Reworking an antibody Fv against a Post-SET domain-containing protein

The starting design is an antibody Fv that sits across a helix, a neighboring strand and a cysteine-rich loop of a Post-SET domain-containing protein from Solirubrobacterales. All structures and outcomes here are computed predictions, judged at the interface, and none is a measurement.

Target: MDDERAARIALNESRFRQINDKLREDLAKLPSEPEVVRFVCECGSNSCEGVIEVTLAEYEATRANSRRFLVLPRHDIAGVERIVASSPRYMVIEKRPDLGPLVDATDPRRHQH

Starting design: VH: QVQLVQSGAEVKKPGSSVKVSCRASGGSINNDAISWVRQAPGQGLEWMGGINPLLGSTHYAQKFQGRVTITADASTSTAYMELSSLRSEDTAVYYCARLLVTAASRRGFSTIGMDYWGQGTLVTVSS VL: AIRMTQSPSSVSASVGDRVTITCRASQSIGKYLAWYQQKPGKAPKLLIYSASSLYSGVPSRFSGSGSGTDFTLTISSLQPEDFATYYCQQSYTVELTFGPGTKVDIK

Numbering runs sequentially along each chain. Binder residues are marked VH or VL, and unmarked residues are the target's. CDR-H2 rests on the helix at Ile19 and Lys22, CDR-H3 stretches from Leu30 to the cysteine loop, and VL meets Arg38 and the turn from Leu30 to Ser32. Each candidate is built on and compared with the template, the best design so far.

The first candidate changes VH Ala103 to Glu, VH Arg106 to Leu, VL Tyr49 to Phe and VL Ser91 to Asp. VH Ala103 and VL Ser91 hydrogen bond to Arg38 through their backbones, and VL Tyr49 bonds to the Ser32 backbone. VH Arg106 lies against Phe16 and bonds to the backbone of Cys41, Cys43, Ser45 and Cys48. It ranks far lower, with no reliable placement on the target. Leu and Phe lack the old polar groups, but the blame cannot be divided.

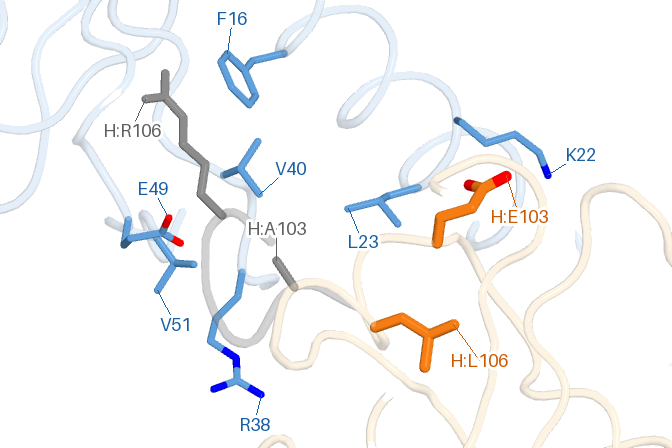
VH Arg106 to Leu and VH Ala103 to Glu, overlaid on the earlier pose near Phe16, Arg38 and Glu49, with old side chains gray, new ones orange and target residues blue. Here and below, any dashes link polar atoms that lie close in one sampled model; the text goes by what most predictions agree on, which may be fewer bonds.

Next come VH Pro53 to Arg, VH Leu100 to Gly and VL Leu33 to Phe. Only VH Leu100 reaches the target, grazing Leu30. The modelled interaction gets stronger, making this the template. VH Gly100 just brushes Asp26, and the other two stay out of contact. The binder shifts, giving VH Arg98 a salt bridge to Asp26 while VH Ala103 leaves the strand, so the benefit may be indirect.

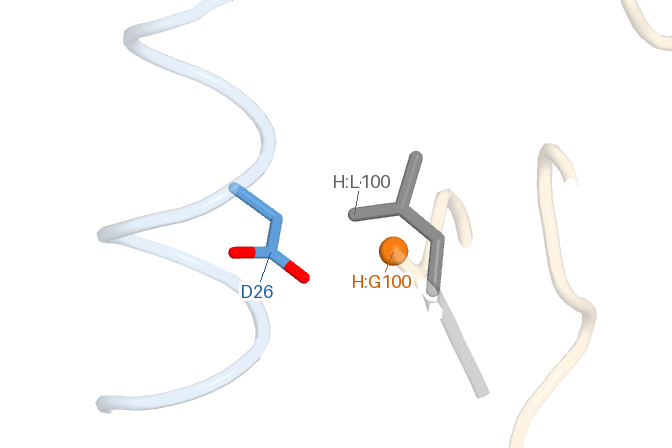
VH Leu100 to Gly, beside Asp26.

Another candidate changes VH Asp32 to Glu and VH Leu99 to Glu. The former has a salt bridge to Lys22, and the latter skims Lys22 and Asp26. The result is far inferior by the score. Neither glutamate finds a steady partner, and the pose moves, breaking the bridge from VH Arg98 to Asp26. Losing those charge pairs probably hurts.

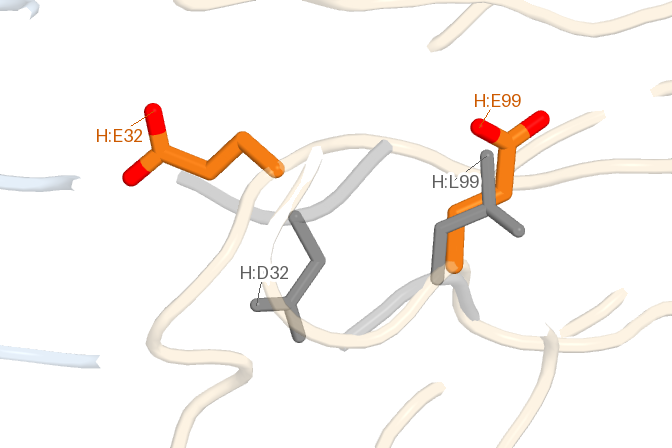
VH Asp32 to Glu and VH Leu99 to Glu, with no target residue near enough to draw.

VH Arg106 to Ala is paired with VL Leu54 to Glu, replacing the arginine in the cysteine loop and a leucine at the edge of Pro31. The modelled interaction becomes much weaker. The binder shifts, VH Ala106 touches only Glu49, and VL Glu54 remains peripheral. A methyl group cannot supply the loop hydrogen bonds, the likely cost.

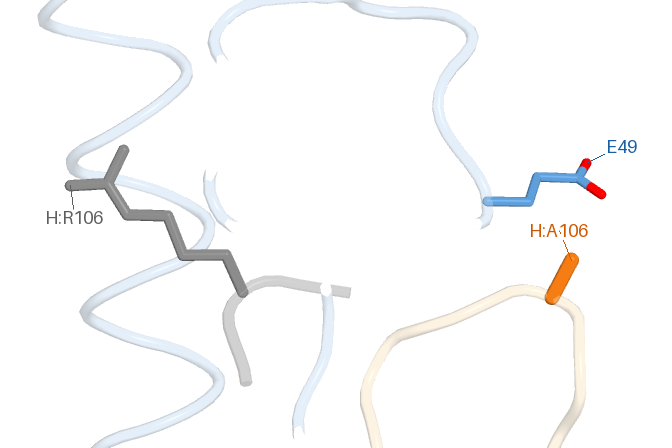
VH Arg106 to Ala, next to Glu49.

VH Asp32 to Glu returns, now with VH Gly100 to Val. The aspartate pairs with Lys22, and the glycine hardly meets Asp26. This candidate ranks higher and becomes the template. In a shifted pose, VH Glu32 bridges to Lys29 despite nearby Asp26, VH Val100 packs against Lys29 and Leu30, and VH Ala103 regains Arg38. Valine plausibly fills space that glycine leaves empty, and the glutamate's value seems to depend on its surroundings.

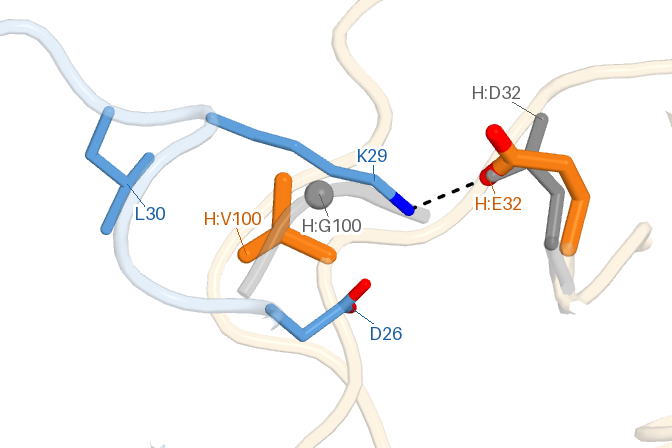
VH Asp32 to Glu and VH Gly100 to Val, with Asp26, Lys29 and Leu30.

The next set is VH Asp115 to Tyr, VL Tyr32 to Trp, VL Ser53 to Gly and VL Ser56 to Lys. VL Tyr32 lies on Arg38 and hydrogen bonds to Glu53, while the others lightly touch Lys29, Ser32 and Pro31, respectively. The ranking is essentially unchanged, so the template stays. VL Trp32 spreads onto Val36 and Val37 but loses the hydrogen bond, and VH Tyr115 leans on Lys29. Extra packing may merely offset the lost bond.

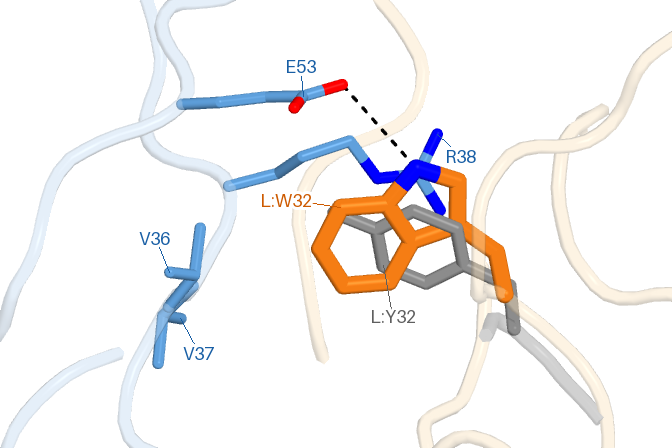
VL Tyr32 to Trp, among Val36, Val37, Arg38 and Glu53.

Then come VH Glu32 to Leu and VL Tyr55 to Leu, at residues that bridge to Lys29 and rest on Pro31, respectively. By the score, the pair is far inferior. VL Leu55 still covers Pro31, but VH Leu32 has no steady contact, and VL Tyr49 slips off Pro31. The missing salt bridge and a loosened hold on the turn could both contribute.

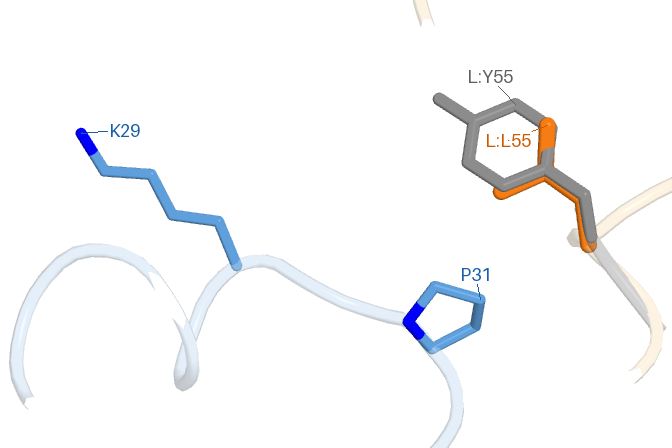
VL Tyr55 to Leu, near Lys29 and Pro31.

One candidate combines VH Arg98 to Lys with VH Arg106 to Tyr. The first arginine lies against the like-charged Lys29, and the second binds the cysteine loop. It ranks much lower. VH Lys98 loses touch with the target, and VH Tyr106 reaches only Glu49. A rigid ring presumably cannot imitate arginine's spread of hydrogen bond donors.

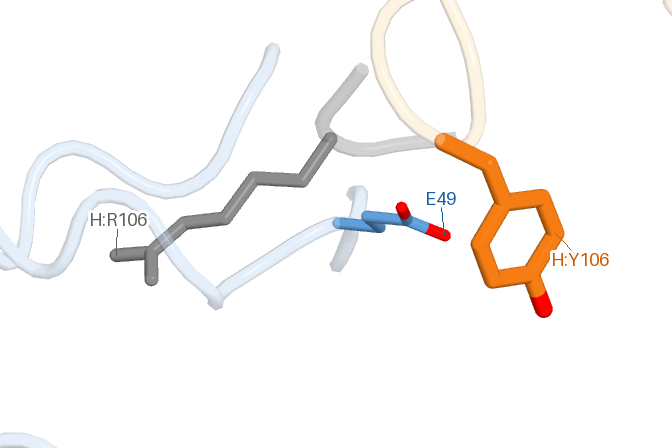
VH Arg106 to Tyr, beside Glu49.

VH Ser57 to Ala, VH Leu99 to Glu, VL Tyr92 to Arg and VL Leu96 to Ala go in together. VL Tyr92 bonds to Arg38 through its backbone, VH Leu99 grazes Asp26 and Lys29, and the others have no steady contact. The modelled interaction strengthens, and all four carry into the new template. VL Arg92 keeps the backbone bond, while VH Glu99 brushes Asp26. Both sit near like charges and neither alanine touches the target, so their own contacts do not explain the gain. It may come from new backbone hydrogen bonds, from VH Asn31 to Lys29 and from VH Leu54 to Lys22.

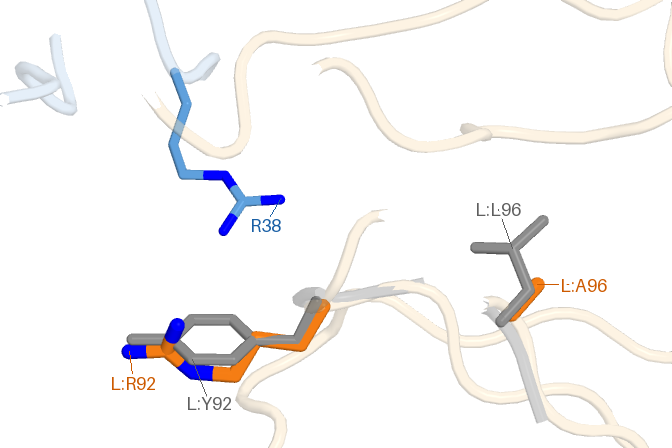
VL Tyr92 to Arg and VL Leu96 to Ala, shown with Arg38.

The following candidate changes VH Asn31 to Tyr and VH Ser105 to Leu. The asparagine has its backbone bond to Lys29, and the serine sits loosely by Val40, Glu49 and Val51. This one is much inferior by the score. VH Leu105 packs on Val51, but VH Tyr31 disengages and CDR-H2 lets go of Lys22. The added packing apparently cannot repay those losses along the helix.

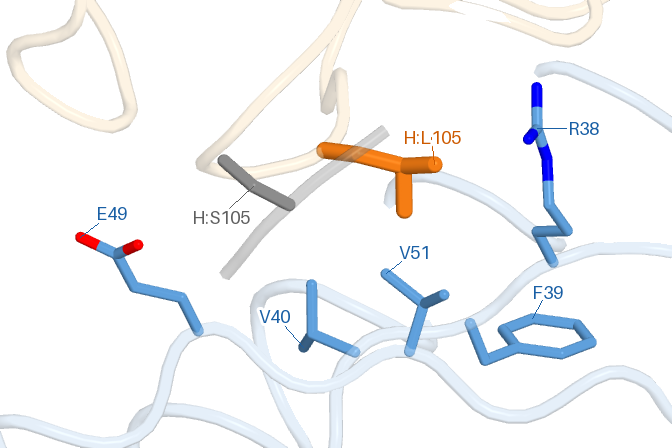
VH Ser105 to Leu, near Val40, Glu49 and Val51.

VH Leu54 to Val comes with VH Ala103 to Lys. The leucine holds Lys22, and the alanine nestles against Arg38, Phe39 and Val40, bonding backbone to backbone with Arg38. The candidate ranks far lower and yields no trustworthy pose. As with the earlier glutamate, a long charged side chain may not fit at VH position 103, though neither is tested alone.

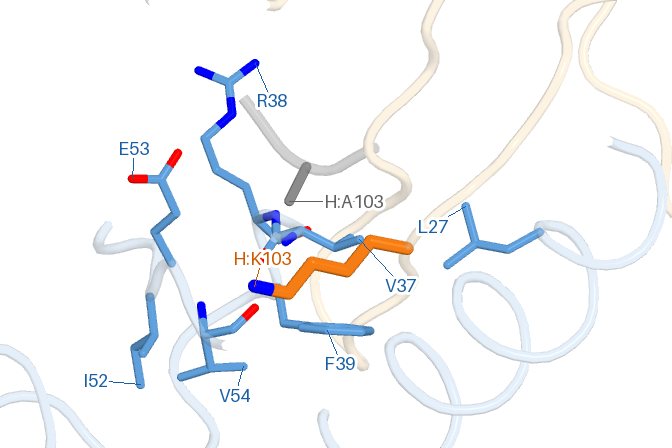
VH Ala103 to Lys, overlaid on the earlier pose near Leu27, Arg38 and Phe39.

VH Arg106 to Met and VL Leu54 to Phe again alter the residues in the cysteine loop and beside Pro31. The modelled interaction weakens sharply. VH Met106 touches only Asn46, VL Phe54 stays marginal, and contacts with Lys22 disappear. Methionine is long and flexible but cannot donate side-chain hydrogen bonds, suggesting that reach alone is insufficient.

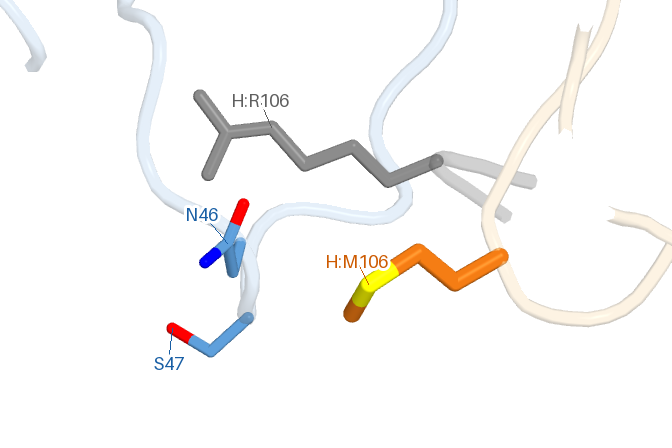
VH Arg106 to Met, near Asn46 and Ser47.

Elsewhere in CDR-H3, a candidate changes VH Thr102 to Tyr and VH Ala104 to Trp. The threonine bonds to the Arg38 backbone, and the alanine skirts Arg38 and Val51. The ranking falls steeply. VH Trp104 lies on Arg38, but VH Tyr102 makes no steady contact, and the backbone bonds to Lys22 and Lys29 vanish. The rings may be too bulky for close seating along the strand.

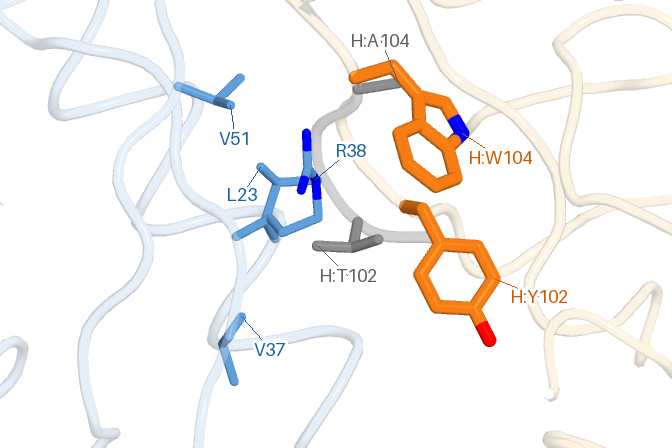
VH Thr102 to Tyr and VH Ala104 to Trp, with Leu23, Val37, Arg38 and Val51.

VL Tyr49 to Met is tried with VL Ser56 to Ile. The framework tyrosine covers Leu30 and Pro31 and hydrogen bonds to Ser32, while the serine only brushes Pro31. They prove far inferior by the score. VL Met49 keeps just Leu30, VL Ile56 grazes Lys29, and the binder moves so that VH Glu32 trades Lys29 for Lys22. The tyrosine's ring and hydroxyl probably help fix the pose.

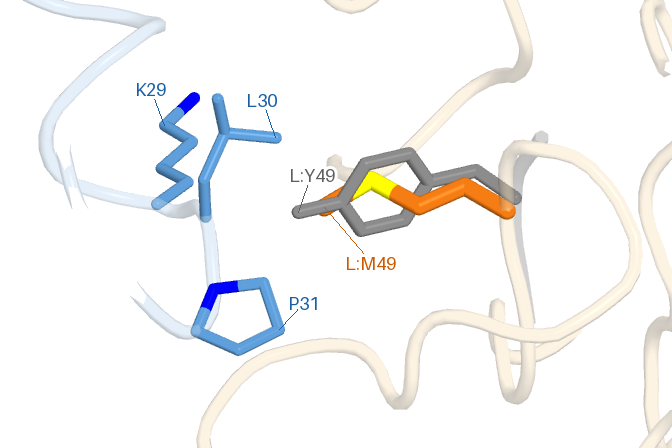
VL Tyr49 to Met, near Lys29, Leu30 and Pro31.

Another candidate carries VH Leu55 to Trp, VH Ser110 to Glu and VL Tyr55 to Leu. The old residues, in order, pack on Ile19, Lys22 and Leu23, hydrogen bond to Arg38, and rest on Pro31. The modelled interaction gets weaker. In a shifted pose, VH Trp55 retains only Ile19, VH Glu110 forms no bridge to Arg38, and VL Leu55 barely reaches Pro31. Each fits less closely, so the loss may be shared.

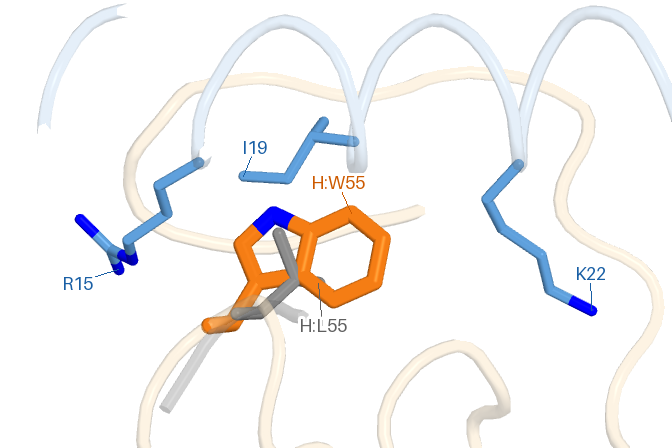
VH Leu55 to Trp, near Arg15, Ile19 and Lys22.

The best design overall is the template that introduces VL Arg92. It ranks far higher than the start and has a confidently predicted interface. Relative to the start, it carries VH Glu32, Arg53, Ala57, Glu99 and Val100, plus VL Phe33, Arg92 and Ala96.

Final design: VH: QVQLVQSGAEVKKPGSSVKVSCRASGGSINNEAISWVRQAPGQGLEWMGGINRLLGATHYAQKFQGRVTITADASTSTAYMELSSLRSEDTAVYYCAREVVTAASRRGFSTIGMDYWGQGTLVTVSS VL: AIRMTQSPSSVSASVGDRVTITCRASQSIGKYFAWYQQKPGKAPKLLIYSASSLYSGVPSRFSGSGSGTDFTLTISSLQPEDFATYYCQQSRTVEATFGPGTKVDIK

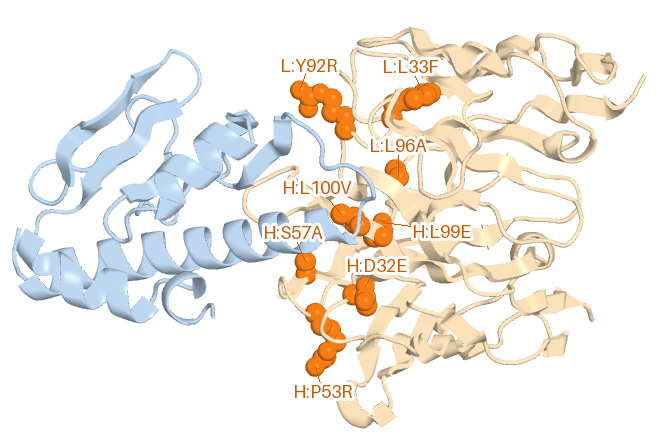
The final complex, with the target pale blue, the binder pale orange and side chains that differ from the start as orange spheres.

Since changes always come in groups, advice on single positions is inference. The predictions most consistently favor arginine at VH 106, bonding to the backbone of the cysteine loop. Along the Arg38 strand they favor small residues, VH Thr102, Ala103 and Ser110. The helix and its end suit aliphatic packing from VH Leu54, Leu55 and Val100, with an acid at VH 32 to meet a lysine. Tyrosines at VL 49 and 55 suit the Pro31 turn, while VL 32 appears to accept Tyr or Trp. The predictions argue against replacing VH Arg106, crowding VH 102 to 104 with large side chains, and giving up hydrogen bonds or salt bridges for extra hydrophobic contact.